The target is a tetratricopeptide repeat protein from Streptomyces.

Target sequence: MAVDQGRFLGPDHPDTLQSRHMHAFYLDIAGQHAQAAGLMTGVLADRRRILGPDHDETLRSGQLHALFLGKGGDHAEAARLLAQNALDRARVLGPDHRSTLWSRHLHADFVHAAGDHAQARRLMAGVVADLARVLGPDHSATRSSRHVLETYLSVSQSPTTAGQQPS

Starting binder sequence: MKKKTKEELEAELQYQIERFRYFKKIFDDGFEDLENNFSDDPEEYIEYAREKLKELEKYAERLRKIARRIRELAEEIEEAA

Modelled complex:
Amino acid sequence: MAVDQGRFLGPDHPDTLQSRHMHAFYLDIAGQHAQAAGLMTGVLADRRRILGPDHDETLRSGQLHALFLGKGGDHAEAARLLAQNALDRARVLGPDHRSTLWSRHLHADFVHAAGDHAQARRLMAGVVADLARVLGPDHSATRSSRHVLETYLSVSQSPTTAGQQPS
Amino acid sequence: MKKKTKEELEAELQYQIERFRYFKKIFDDGFEDLENNFSDDPEEYIEYAREKLKELEKYAERLRKIARRIRELAEEIEEAA
């Protein structure tokens, strides 16, 4: 009985964590990126403790935490965290899983935002190639990542393009 | 009418757990679509995300109500000895 109540209503219950995760996403959509990152720090820590570092929900919180930091201006830290998240997802879900490819897309985009445009182009080109192989060259995900890559090729060193995520 | 038996409460509890799992799946799938969206149009994505989050909020509220009912049923079953 107490276990069932804890599973559904306690502070450690996965659905309570999902509600906090959703709230952070709401804050980010409303433009409050730093607040969203702050809230997600707690959710991520709790999910790592309760579900483990390799659980799908933990990896999703980690990706959004990094995204919110990067949208809040912490481009280099976001890139670092997304590189690790992509590696973890590749290990857990496989290198061709859409979630793995999405984390790699975000990693490349924040590498670009942090000013390493040459590396960002190489990373994003790899993502486009893998999306084309896995989903086809005309799939919307492939086209979307290719579009972002094209913006890298046409942009001088400008930090303003880094704050707008194509997603 | 008479109080529900322990067996009736346990059946109701199982029904509510199944309801919770059903709506949880819909909620989780919808949220995952938002999180893994490859859109290259940020303004269009933000508009889509706002509307989708309103929809998911309704599921979240329903899930909270079902969770409360599950807790209440568990307590009633425990007291029914």

All structures and effects on binding described here are computed, and none has been confirmed by experiment.

## Trial 1

S39N+R71L+A74F is predicted to weaken binding sharply. In the starting binder, R71 on helix 2 rests against target L9, while S39 and A74 only graze target S144 and Q5, respectively. The variant cannot be placed reliably on the target, so the loss cannot be traced to a particular contact.

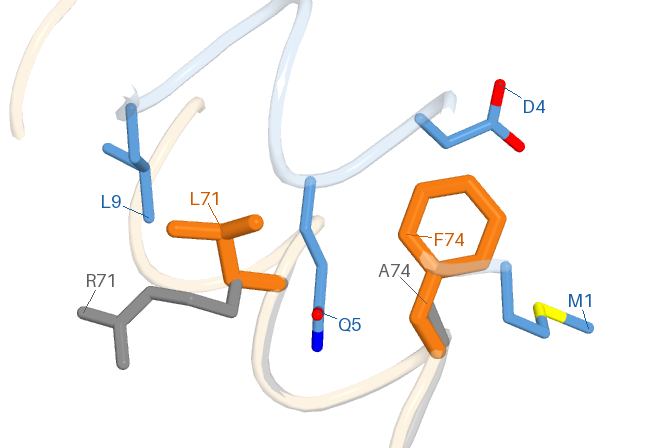
R71L+A74F overlaid on the parent pose near target Q5 and L9, with old side chains in gray, new ones in orange and target residues in blue. Dashes in these pictures mark polar contacts in a single prediction; only those that persist from model to model count as bonds in the text.

## Trial 2

The mutations S39H+Y45D+E75K are predicted to impair binding. Binder S39 and Y45 make only marginal contacts, and E75 has no stable one. Replacing Y45 with a charged residue beside the hydrophobic target F25 and I29 may be unfavorable, but the variant gives no dependable pose in which to check this.

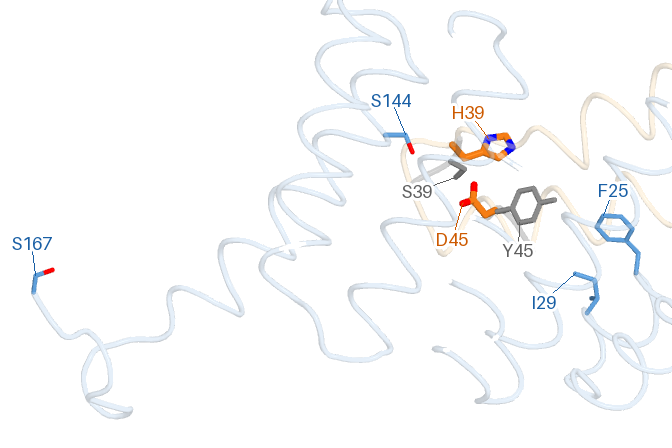
S39H+Y45D with target F25, I29 and S144.

## Trial 3

E35F+E75Q is predicted to weaken binding greatly. Binder E35, at the end of helix 1, forms a hydrogen bond with target H21 and a salt bridge with target R60, and lies against target F25 and L64. Phenylalanine can supply neither polar interaction. This plausibly matters more than the change at position 75, although the variant's placement is uncertain.

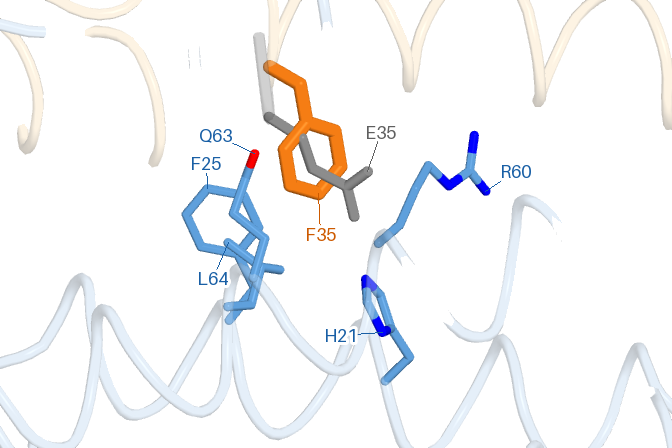
E35F overlaid on the parent pose among target H21, F25, R60 and L64.

## Trial 4

Together, F20M+E35P+A74Y are predicted to impair binding severely, and no reliable pose emerges. Proline removes the carboxylate that engages target H21 and R60 and may distort the end of the binder's helix. The aromatic ring resting on target F8 is replaced at the same time, so the causes cannot be separated.

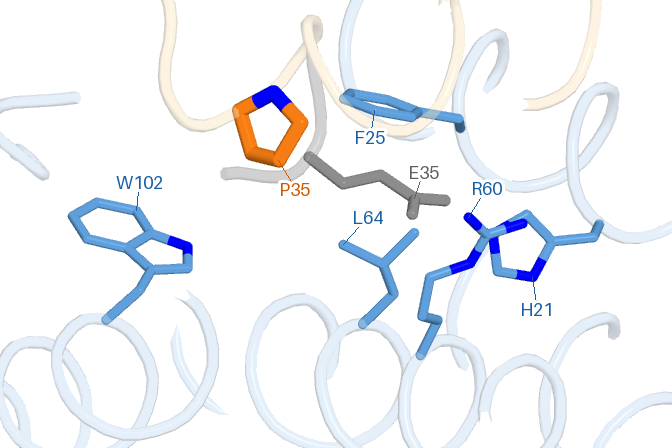
E35P overlaid on the parent pose near target H21, R60 and W102.

## Trial 5

D28Y+N37S+F38V is predicted to weaken binding. Binder F38 reaches from the loop between the helices into a pocket formed by target L101, W102, H105, L131 and A141. Valine is probably too small to fill it, though the variant has no trustworthy pose. Any benefit from removing the negative charge of binder D28 near target E57 is outweighed.

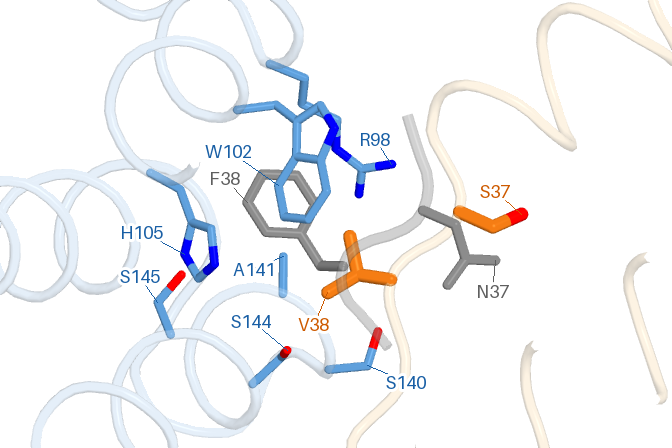
N37S+F38V with target W102, H105, A141 and S144.

## Trial 6

The pair F20K+L56V is predicted to impair binding. Binder F20 lies against target F8, whereas L56 only brushes target M22. Lysine may be a poor substitute for an aromatic ring here, but the new contacts cannot be assigned with confidence. The starting design remains the parent sequence.

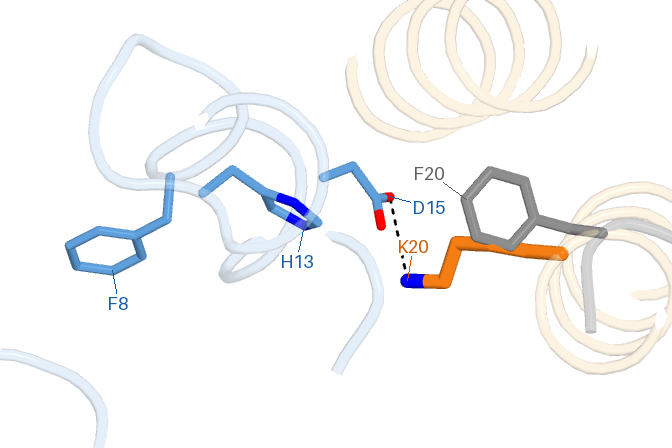
F20K with target F8, H13 and D15.

## Trial 7

F20Y+R50K is predicted to strengthen binding. Binder K50 keeps both the positive charge of arginine and its contact with target I29. Binder Y20 loses the packing against target F8 and finds no consistent partner in this model, so the contacts do not explain the gain. Both mutations enter the parent sequence.

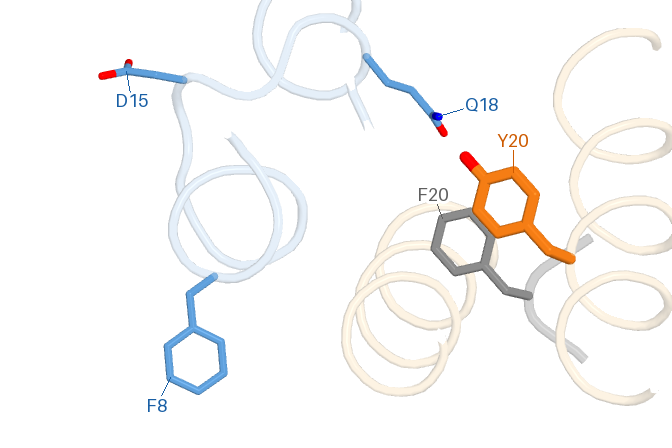
F20Y with target F8, D15 and Q18.

## Trial 8

Introducing F38L+Y45N is predicted to weaken binding substantially. In the parent, binder F38 sits against target W102, L131 and A141, and binder Y45 against target Q165 and P166. Leucine is hydrophobic but lacks the broad, flat ring that this pocket may need. With both aromatic residues replaced and the pose unresolved, neither mutation can be singled out.

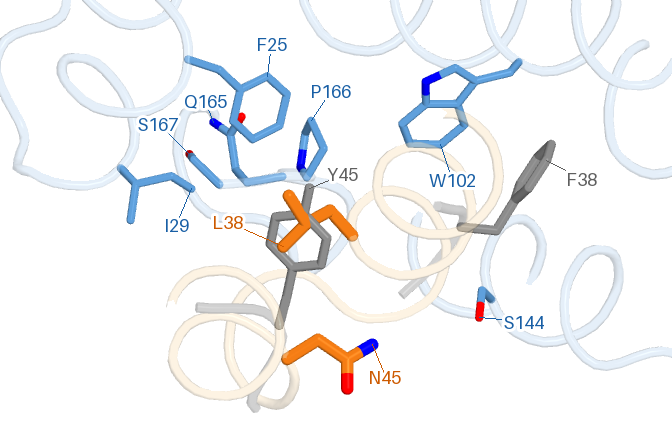
F38L+Y45N overlaid on the parent pose near target W102, S144, Q165 and P166.

## Trial 9

The combination R21D+N36D+A60F is predicted to improve binding. Binder D36 keeps the hydrogen bond to target S99 and the packing against target W102, while adding a salt bridge to target R89 and contacts with target R98. Aspartate resembles asparagine in shape, and its charge suits this arginine-rich surface.

Binder position 21, previously without a stable partner, now pairs with target R7. On helix 2, F60 covers target Q18, S19 and M22, a surface that alanine hardly reaches. Any of these changes could contribute, and all three are carried forward.

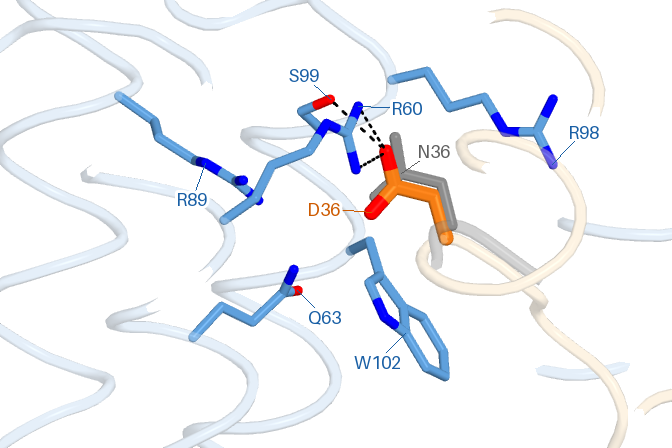
N36D with target R89, R98, S99 and W102.

## Trial 10

On its own, R64M is predicted to strengthen binding. The binder's arginine has no persistent contact, whereas methionine settles against target Q5, L9 and D15. A flexible, uncharged side chain probably fits better beside the target leucine.

Other contacts shift as well. Binder Y20 moves from target F8 to D15, and binder E32 gains a salt bridge with target R60. Binder D21 and I70 lose their contacts with target R7 and F8, respectively. The mutation joins the parent sequence.

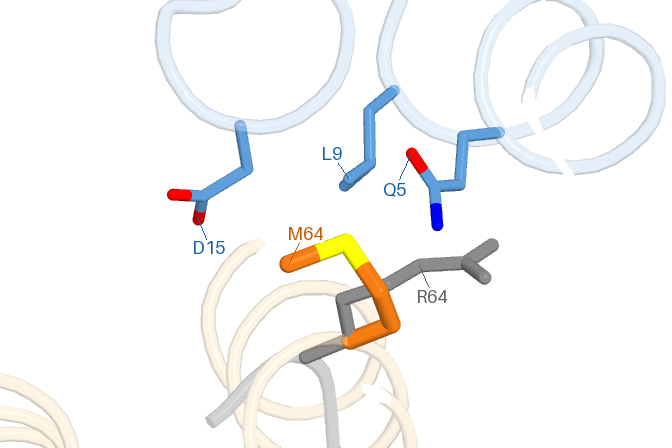
R64M with target Q5, L9 and D15.

## Trial 11

N37S+F38Y is predicted to impair binding. Binder position 37 only skims target W102 before and after. Y38 stays in the pocket and forms a hydrogen bond to the backbone of target W102, but loses the contact with target L101 and the backbone hydrogen bond to target S144. Binder D40 also parts from that serine. Accommodating the hydroxyl may shift the loop, although an effect of N37S cannot be excluded.

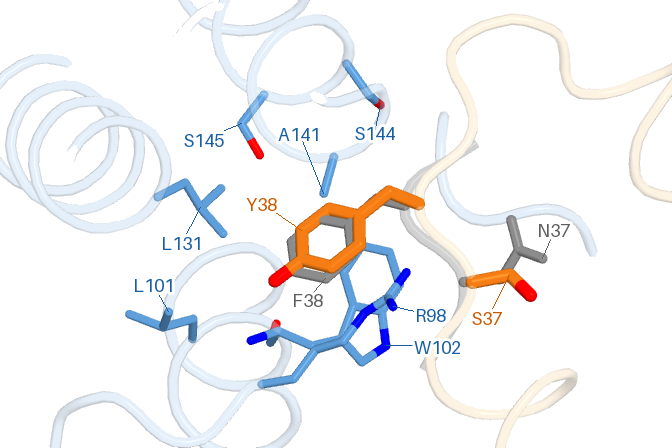
N37S+F38Y with target L101, W102, L131, A141 and S144.

## Trial 12

The mutations Q14E+E35D+I46L are predicted to weaken binding markedly. Binder D35 retains the salt bridge with target R60 but loses the hydrogen bond to target H21, presumably because it is shorter than glutamate. Binder E14 gains contact with target M1, and binder L46 meets target I29 as A49 and K50 lose their hold on it. Either the shorter acid or this rearrangement along helix 2 could be costly.

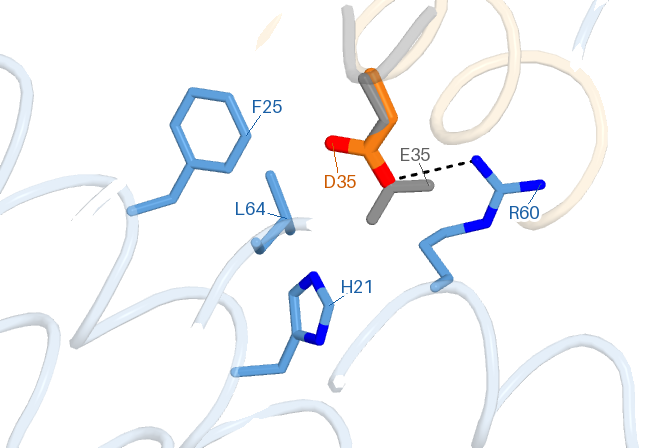
E35D with target H21, F25, R60 and L64.

## Trial 13

F38V+M64R is predicted to impair binding greatly. Binder V38 reaches only target W102, giving up L101, L131, A141 and the backbone hydrogen bond to S144. Binder R64 keeps target L9 but loses Q5 and D15. The variant both reverses a favorable mutation and appears to leave the loop's pocket underfilled, so both changes probably contribute.

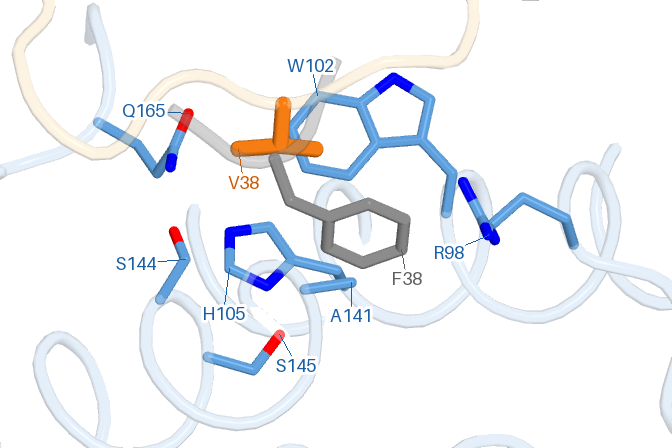
F38V with target W102, H105, A141 and S144.

## Trial 14

Combining E35D+S39H is predicted to weaken binding sharply. Binder H39 gains contact with target W102, while D35 again keeps the salt bridge to target R60 and loses the hydrogen bond to target H21. Binder F31 also separates from target F25. E35D is never tested alone, but the same result alongside different mutations suggests that position 35 needs the reach of glutamate as well as its charge.

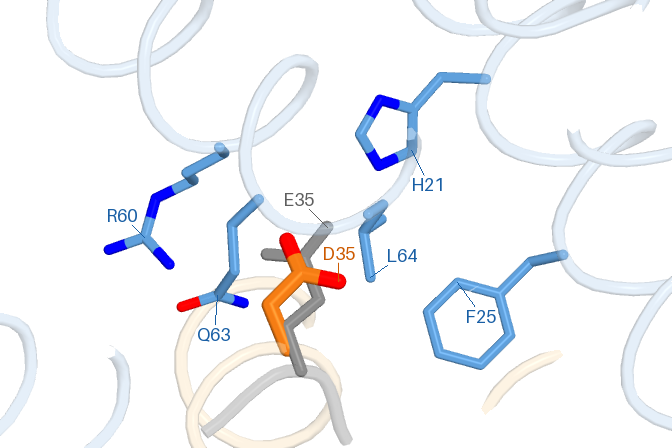
E35D with target H21, R60, Q63 and L64.

## Trial 15

E57R+F60M is predicted to improve binding. Binder M60 preserves the packing against target D15, Q18, S19 and M22, losing only M1. Binder R57 lightly touches target M22 and Y26, and binder L53 gains contact with target I29. The flexibility of methionine may let helix 2 settle more closely, but these small contact changes do not show which mutation is responsible. Both are retained.

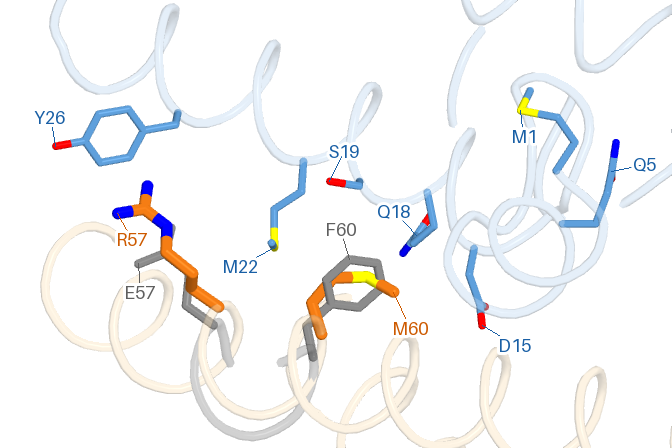
E57R+F60M with target D15, Q18, S19, M22 and Y26.

## The resulting design

The best design is that of trial 15. It differs from the start by F20Y+R21D+N36D+R50K+E57R+A60M+R64M, which together are predicted to strengthen binding greatly.

Final binder sequence: MKKKTKEELEAELQYQIERYDYFKKIFDDGFEDLEDNFSDDPEEYIEYAKEKLKELRKYMERLMKIARRIRELAEEIEEAA

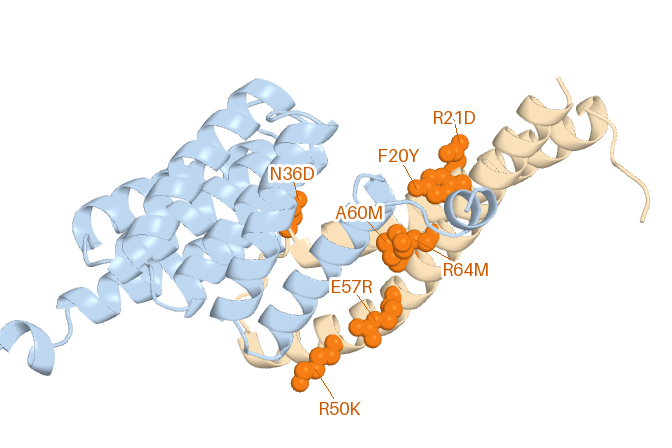
The final complex, with the target in pale blue, the binder in pale orange and side chains that differ from the start as orange spheres.

The predictions favor a binder anchored at the end of helix 1 and in the following loop. Glutamate is preferred at position 35, where it reaches both target H21 and R60. Acidic residues at 32 and 36 complement target R60, and the one at 36 also engages target R89 and S99. Position 38 favors phenylalanine, which fills the pocket lined by target L101, W102, L131 and A141.

Hydrophobic packing extends the modelled interface along both helices. Binder F27, F31, L34 and L53 cover the target surface around M22, F25 and I29, although no trial varies them. Methionine at 64, beside target L9, is the only gain isolated by a single mutation. A sizeable nonpolar residue at 60 and a tyrosine at 20, which finally hydrogen-bonds to target D15, are supported only in combination with other mutations.

The predictions argue against shortening or removing the acid at position 35, placing a smaller or hydroxyl-bearing side chain at 38, and restoring arginine at 64. Although other mutations always accompany them, every change tried at E35 or F38 belongs to a variant predicted to bind more weakly.